The target was a homeodomain-like domain-containing protein: MTVTVEQILSTDITADARAVTAAAVAELDRRADAIAGVPPVPGTPEWEAEQGTDAPLHRETAWRLAAFRIGLAAGLDPLPHLVGLRHTGVSWDTIGRAAGITRQSAHERWAARVSAVVEGRDRAGLQPGARS

The starting antibody Fv, numbered sequentially along each chain, was: VH: QVQLQQSGPRLVRPSQTLSLTCAISGDFIIDPRSLWNWIRQSPSRGLEWLGYTRVAYGVINDYAVSVKSRITVNPDTSRNQFTLQLNSVTPEDTALYYCARGTRYTPGDYWGQGTLVTVSS VL: QSALTQPASVSGSPGQSITISCTGTSSDVELLAYLSWYQQHPDKAPKVLLYYVNVRASGVSSRFSGSKSGNTASLTISGLQAEDQADYHCSSGRFGKPPVFGGGTKLTVL

Folding the sequences together gives this model.
């Protein structure tokens, strides 16, 4: 039995593409968690040691950077992770270092795409004081 | 500050599709750490998680088993919104519907104002 | 039936401390790992009080505290005030699993 080219071209592959994406994201999450760590279980000494510190914020930033690095190296579109990194205050210098390029190159490559997302959502609520 | 603003009809007939929209301001729907939830509340079932959408390297969805055959949650990244569609509703779907921003560890640190949807003839 | 069990109601007098419990099933040891608590006043959306069992959300009074022992998480409200009269919900927070809500507890302040 041979499927024709025309049958393939007319096949609805939406569910298949979503399944592939879901598997890739699940694996990326698992690997980023392994690098950045997950919150300690409340009640453990590790949890108590973190209270009142910046450790939770640092873990979130580490996760975002790890996920960005892994995804970029795997050839995945980095835009969602870049939006998250910029929204949480991570500099273009840090993003450049994570990508293995200069601050200027990172900014030239991605800033317009990130701004388009930010500008589209915040049109009515723009904050004064731009960030680089 | 994050605000979630809901819209949609309050009365839906049995067998029709319930459709609601949640507009996000002060945050971005495109954030791989955010799960954009729909949650409903009724006197008989309390708070009930229905499903989420997440925008990462693509659209990721997960849905509660009880509604999985009838529900779709879609992001609209150009409008910074997400929608709920619940097909083939019955009077048992009458509830107060909320959207909420969550993470993998908590379903809602910010909630919409709620929409009371009545399913009746 | 929710996998998280809360008492239907609790009452207390102004100035007292009260505790609301949220009990998971013994068969799912991860159910309470990162439990959250929400406050809901009549005709209002839920508002998060605590994440991760015991971390207060921004702007939440230190009168609200959380703990966990074994298979039970607890929300404690000290110095009870009239405005604390509300419904309180717990929800599960665990990696890779859909959230589950408790049945809710109505707190009456007399």
């Amino acid at each position: 039995m041979t499927v024709t080219v025309e049958q393939i071209l007319s096949t609805d592959i939406t569910a298949d593409a979503r399944a592939v994406t879901a598997a890739a994201v699940a694996e990326l999450d698992r690997r980023a968690d392994a690098i950045a760590g997950v919150p300690p279980v409340p009640g453990t000494p590790e949890w108590e040691a973190e209270q009142g510190t910046d450790a939770p914020l640092h873990r979130e930033t580490a996760w975002r950077l790890a996920a960005f690095r892994i995804g970029l190296a795997a050839g995945l579109d980095p835009l969602p992770h870049l939006v998250g990194l910029r929204h949480t205050g991570v500099s273009w210098d840090t993003i450049g270092r994570a990508a293995g390029i200069t601050r200027q190159s990172a900014h030239e490559r991605w800033a317009a795409r990130v701004s388009a997302v930010v500008e589209g959502r915040d049109r009515a609520g723009l904050q004064p004081g731009a960030r680089s | 500050q994050v605000q979630l603003q809901q819209s949609g009809p309050r009365l839906v007939r049995p067998s029709q599709t319930l459709s609601l929209t949640c507009a996000i301001s002060g945050d971005f729907i495109i954030d791989p750490r955010s799960l954009w939830n729909w949650i409903r509340q009724s006197p008989s079932r309390g708070l009930e998680w229905l499903g989420y959408t997440r925008v990462a390297y693509g659209v990721i969805n997960d849905y509660a088993v009880s509604v999985k055959s009838r529900i779709t949650v879609n992001p609209d990244t150009s409008r910074n919104q997400f929608t709920l569609q619940l097909n083939s509703v019955t009077p048992e779907d009458t509830a107060l519907y909320y959207c909420a921003r969550g993470t993998r560890y908590t379903p809602g640190d910010y909630w919409g104002q709620g929409t009371l949807v009545t399913v009746s003839s | 039936q929710s996998a998280l069990t809360q008492p239907a109601s609790v009452s207390g007098s102004p100035g007292q401390s009260i505790t609301i419990s949220c009990t998971g099933t013994s068969s799912d040891v991860e159910l309470l790992a990162y439990l959250s608590w929400y406050q809901q006043h009549p005709d209002k959306a839920p508002k998060v009080l605590l994440y991760y069992v015991n971390v207060r959300a921004s702007g939440v009074s230190s009168r609200f505290s959380g703990s966990k022992s074994g298979n039970t998480a607890s929300l404690t409200i000290s110095g009870l005030q009239a405005e604390d009269q509300a419904d309180y919900h717990c929800s599960s927070g665990r990696f890779g699993k859909p959230p589950v809500f408790g049945g809710g507890t109505k707190l009456t302040v007399l």

All structures and binding changes described here were computational predictions, with nothing measured in the lab.

The heavy-chain D27N+I60R+Y105W variant was predicted to bind far less strongly than the parent sequence, here the starting antibody. In the parent, heavy-chain D27 hydrogen-bonded to target H87, I60 rested on target T21, A22 and V25, and Y105 lay against target P39. The variant could not be placed reliably. Arginine plausibly suited that small, mostly nonpolar helical patch poorly, but no swap was isolated, and all were discarded.

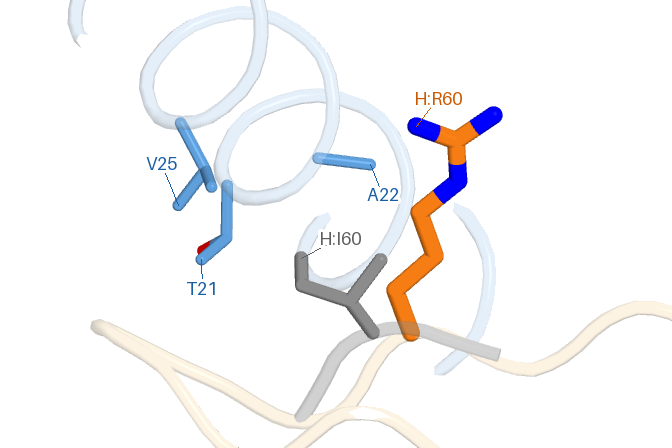
Heavy-chain I60R is shown beside target T21, A22 and V25, with the old side chain gray, the new one orange and target residues blue. Throughout, dashed lines are the polar contacts of just the one model drawn; the text counts only contacts that most of the models share.

Heavy-chain Y57M + light-chain N54D seemed to do nothing to predicted binding, so the parent stayed. In CDR-H2, methionine kept tyrosine's contacts with target V25, L28 and L76 but gave up others, including hydrogen bonds to target H81 and the A67 backbone. Light-chain D54 lost a hydrogen bond to target W47 and sat near the like-charged target E48. Those hydrogen bonds therefore looked dispensable.

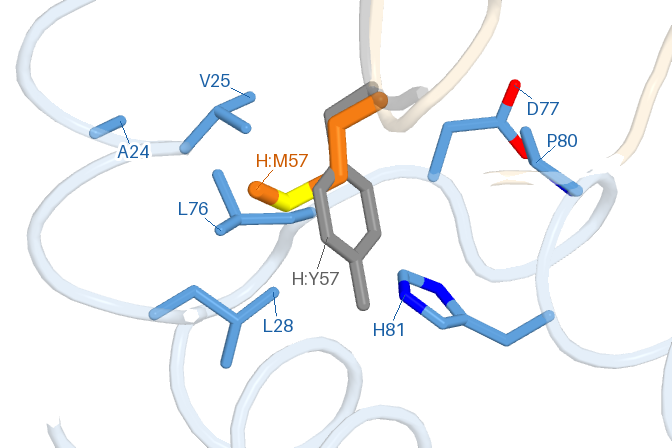
Heavy-chain Y57M is shown among target V25, L28, L76 and H81.

Heavy-chain D31G+Y57K+N61D, when modeled, appeared to impair binding severely and was dropped. No dependable complex emerged, leaving only the old contacts as clues. Glycine could not reproduce the salt bridge from heavy-chain D31 to target R64, and lysine brought a charge to a position facing target valine and leucines. Either might have been costly, whereas heavy-chain N61 had only grazed target R18.

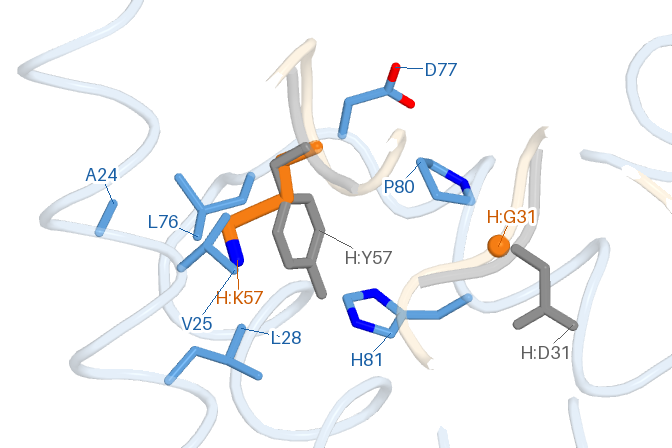
Heavy-chain Y57K and D31G are shown with target V25, L28, L76 and H81.

For heavy-chain D27N + light-chain Y34T+V53Y, expected binding was far weaker than that of the parent, which was retained. The antibody shifted, and none of the new residues held a steady contact. Gone were heavy-chain D27's hydrogen bond to target H87, light-chain Y34's bond to the target P39 backbone, and the packing of light-chain Y34 and V53 against that proline-rich loop. Threonine was probably too short to replace the aromatic ring, though its share of the loss was unresolved.

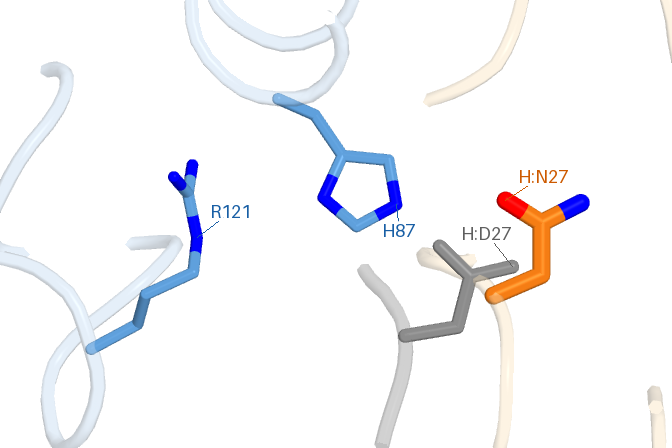
Heavy-chain D27N is shown near target H87 and R121.

In the model, heavy-chain I29E+G58V seemed to bind much less strongly than the parent and was set aside. Heavy-chain E29 reached target V83 and H87 and formed a salt bridge with target R121, while heavy-chain V58 met target T21 and A22. The original residues had made little contact. However, the antibody moved, separating heavy-chain F28 from target V118 and heavy-chain I30 from target P80. The new contacts may have come at the expense of better ones.

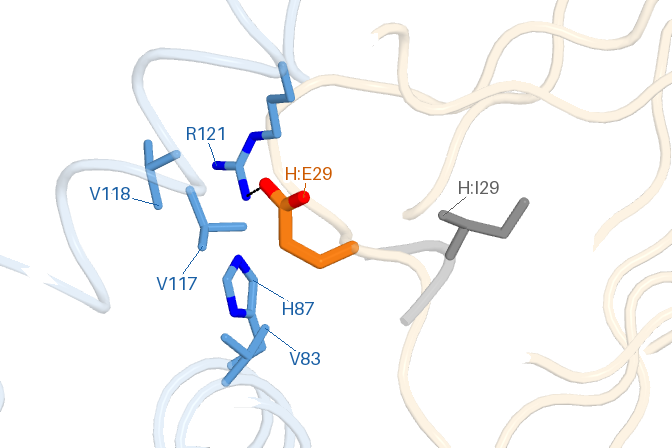
Heavy-chain I29E is shown with target V83, H87 and R121, the old binder overlaid on the new pose.

Heavy-chain R54Y+I60V + light-chain Y34E seemed to hurt predicted binding badly and was not kept. The swaps removed the arginine paired with target D29, shortened a side chain on the target V25 helix, and replaced the ring lying on target P39 and P42 with an acid. Without a trustworthy structure, the lost salt bridge and ring were only likely suspects.

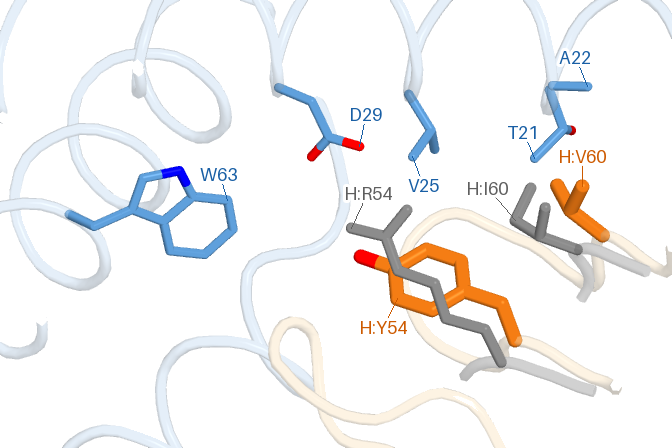
Heavy-chain I60V and R54Y are overlaid on the earlier pose beside target T21, A22, V25 and D29.

Modeling heavy-chain A56S+Y105L suggested enhanced binding, and this variant became the parent sequence. Heavy-chain S56 stayed against target V25, as alanine had, while L105 in CDR-H3 largely let go of target P39. Heavy-chain R104 now met that proline, and light-chain Y52 gained contact with target P42 and a hydrogen bond to the target P40 backbone. Heavy-chain R33 also moved away from the like-charged target R64. The smaller leucine may have let its neighbors settle onto the loop, but neither swap was tested alone.

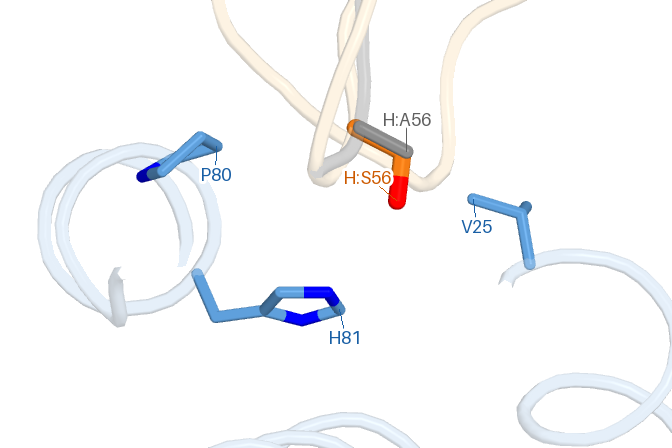
Heavy-chain A56S is shown with target V25, P80 and H81.

For heavy-chain Y57V+I60V+T103A, binding was expected to be stronger than the new parent's, and these swaps were carried forward too. As the antibody shifted, heavy-chain V57 kept only target L76, V60 kept only target V25, and A103, like the threonine before it, made no lasting contact. Light-chain Y34 regained its hydrogen bond to the target P39 backbone, while heavy-chain D27 lost its bond to target H87. Compact nonpolar side chains may have seated the antibody better, although the contacts alone did not explain the gain.

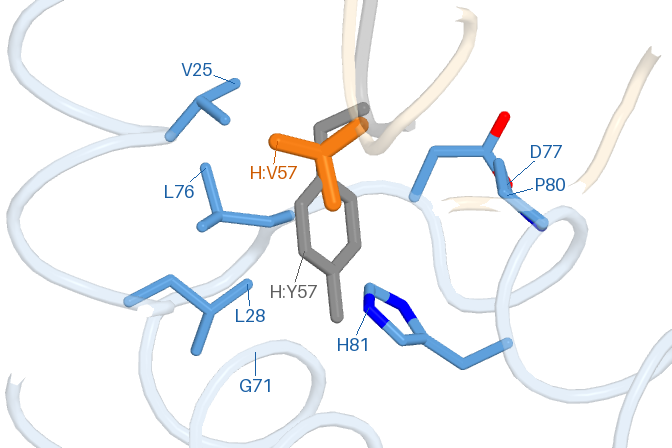
Heavy-chain Y57V is shown among target V25, L28, L76 and H81.

Heavy-chain T106K+G108F + light-chain P99A was predicted to bind about as strongly as the parent, which remained in place. None of these CDR3 positions touched the target consistently, before or after. The complex rearranged, with heavy-chain R104 gaining a salt bridge to target E60 as heavy-chain R33 left target E60 and R64, changes that perhaps balanced out.

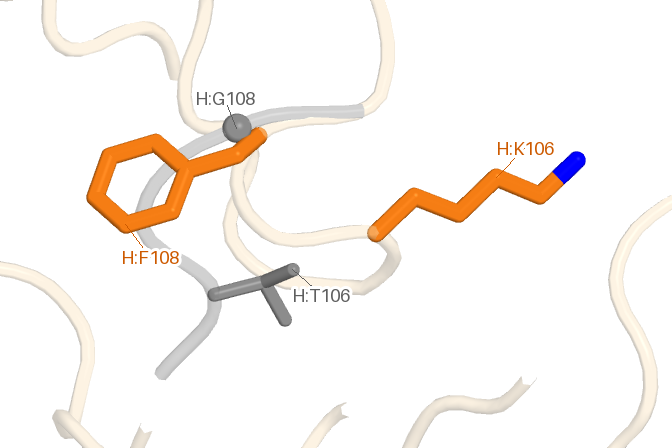
Heavy-chain T106K and G108F are shown with the old binder overlaid on the new pose and no target residue close enough to draw.

The light-chain L32M+F95W change seemed to make no difference to computed binding and was not adopted. Light-chain position 32 stayed off the interface. Light-chain F95 had leaned on target V38, whereas the larger tryptophan merely brushed target D33 in a shifted complex, suggesting that the V38 contact mattered little.

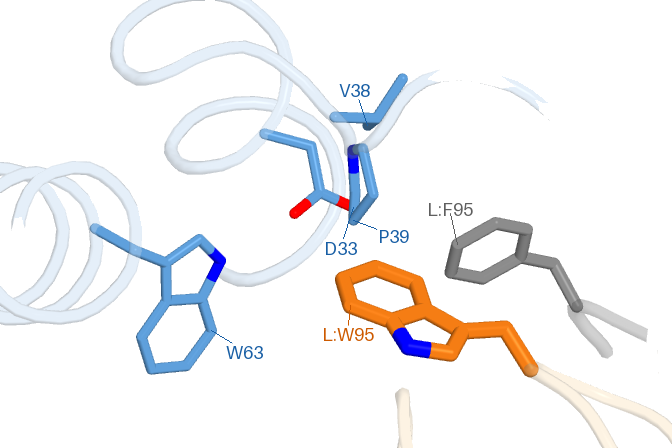
Light-chain F95W is shown near target D33, V38, P39 and W63.

Light-chain L35I+N54S appeared to leave modeled binding unaffected, and the parent stood. Neither leucine nor isoleucine at light-chain position 35 engaged the target, and serine skimmed target W47 just as asparagine did in this parent. These conservative swaps apparently had little to disturb.

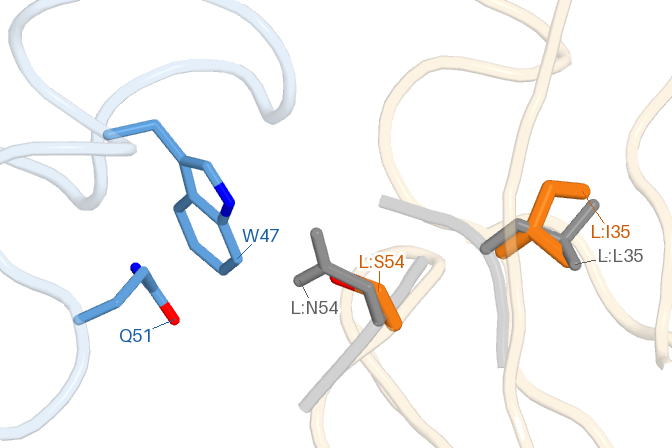
Light-chain N54S and L35I are shown with target W47 and Q51.

For heavy-chain P32S+R54H+S56Q, expected binding fell far below the parent's, and the variant was rejected. Heavy-chain S32 gave up proline's contact with target W63 and hydrogen-bonded to target H81. Heavy-chain H54 lost the salt bridge to target D29, which accepted a hydrogen bond from heavy-chain Q56 instead. Neutral hydrogen bonds seemingly could not repay the loss of a charge pair and nonpolar packing.

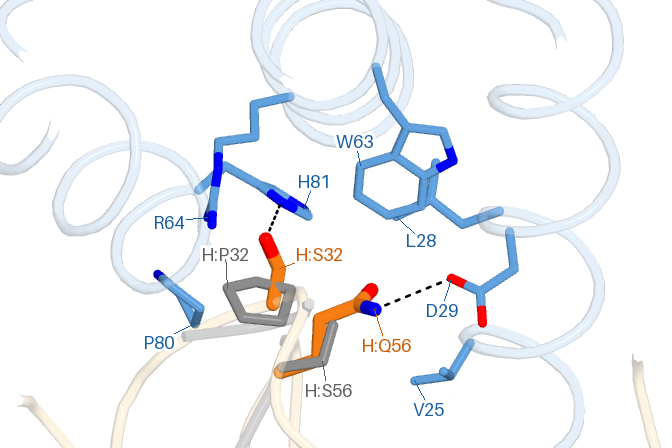
Heavy-chain P32S and S56Q are shown among target V25, D29, W63, P80 and H81.

Heavy-chain S56R + light-chain A33V seemed, by computation, to bind far more weakly than the parent and was left behind. No reliable arrangement was found. Heavy-chain S56 had sat against target V25, where a long, charged arginine probably lacked room. Light-chain A33 had only lightly touched target V41 and P42, but a contribution from valine could not be excluded.

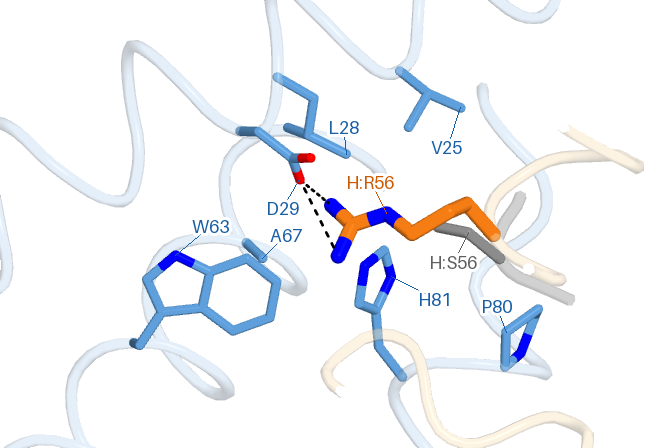
Heavy-chain S56R is shown with target V25, L28, D29 and H81.

The light-chain A33M+Y34W change seemed neither to help nor to hurt predicted binding, so the parent was kept. In CDR-L1, methionine settled on target V41, and tryptophan spread across target P39 through P42 but lost tyrosine's backbone hydrogen bond. Broader packing may have offset that loss, consistent with the way aromatic faces suit proline rings.

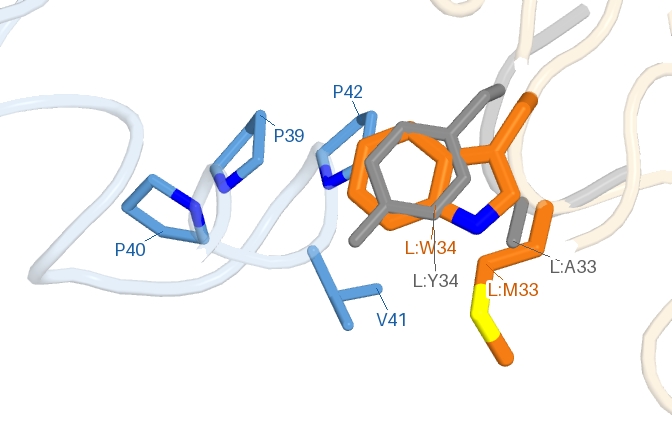
Light-chain Y34W and A33M are shown along target P39, P40, V41 and P42.

When heavy-chain I30Y+V57I + light-chain A33F was modeled, binding appeared essentially unchanged, and the swaps were not taken up. Heavy-chain Y30 added target L79 and V83 to its partners, heavy-chain I57 added target A24 and V25, and light-chain F33 rested on target V41. Meanwhile, heavy-chain P32 lost target W63. The extra bulk apparently fitted without bringing a net benefit.

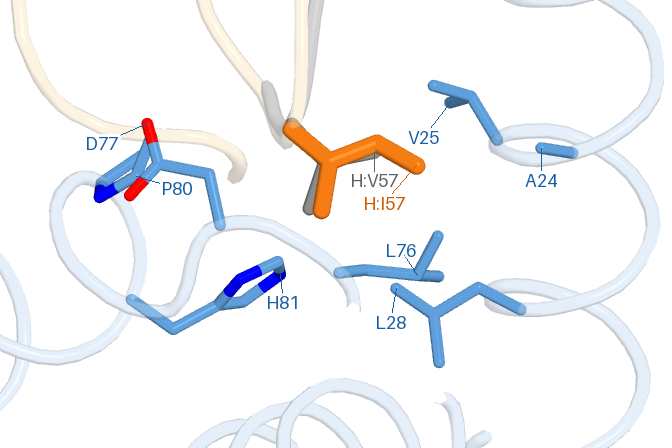
Heavy-chain V57I is shown beside target A24, V25, L28 and L76.

The best design overall carried heavy-chain A56S+Y57V+I60V+T103A+Y105L with an unchanged light chain, and was predicted to bind more strongly than the start, through a confidently modeled interface: VH: QVQLQQSGPRLVRPSQTLSLTCAISGDFIIDPRSLWNWIRQSPSRGLEWLGYTRVSVGVVNDYAVSVKSRITVNPDTSRNQFTLQLNSVTPEDTALYYCARGARLTPGDYWGQGTLVTVSS VL: QSALTQPASVSGSPGQSITISCTGTSSDVELLAYLSWYQQHPDKAPKVLLYYVNVRASGVSSRFSGSKSGNTASLTISGLQAEDQADYHCSSGRFGKPPVFGGGTKLTVL

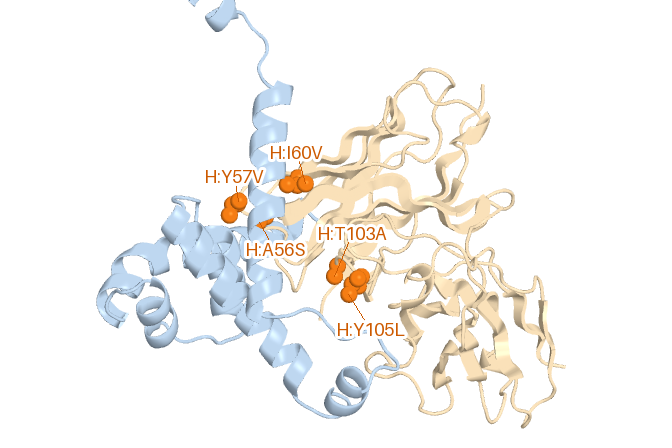
The whole final complex is shown with the target pale blue, the binder pale orange and side chains that differ from the start as orange spheres.

The predictions favored nonpolar packing flanked by salt bridges, although every variant combined swaps, so each position's preference remained an inference. Heavy-chain F28, I30 and P32 covered the target surface around P80, V83, V117 and V118. Acidic heavy-chain D31 paired with target R64, and basic heavy-chain R54 and R104 paired with target D29 and D33. Near target V25 and L76, the preferred heavy chain had a small residue at 56 and compact hydrophobic ones at 57 and 60. The target's P39 loop and W47 were suited by aromatic light-chain residues: tyrosine or tryptophan at 34, and tyrosine at 52.

The predictions disfavored variants that removed the heavy-chain D31 or R54 salt bridge, put long positive side chains at heavy-chain 56, 57 or 60, or stripped the ring from light-chain 34, as well as the heavy-chain I29E+G58V pair. They rewarded trimming bulky side chains around the anchoring residues more than simply adding contacts.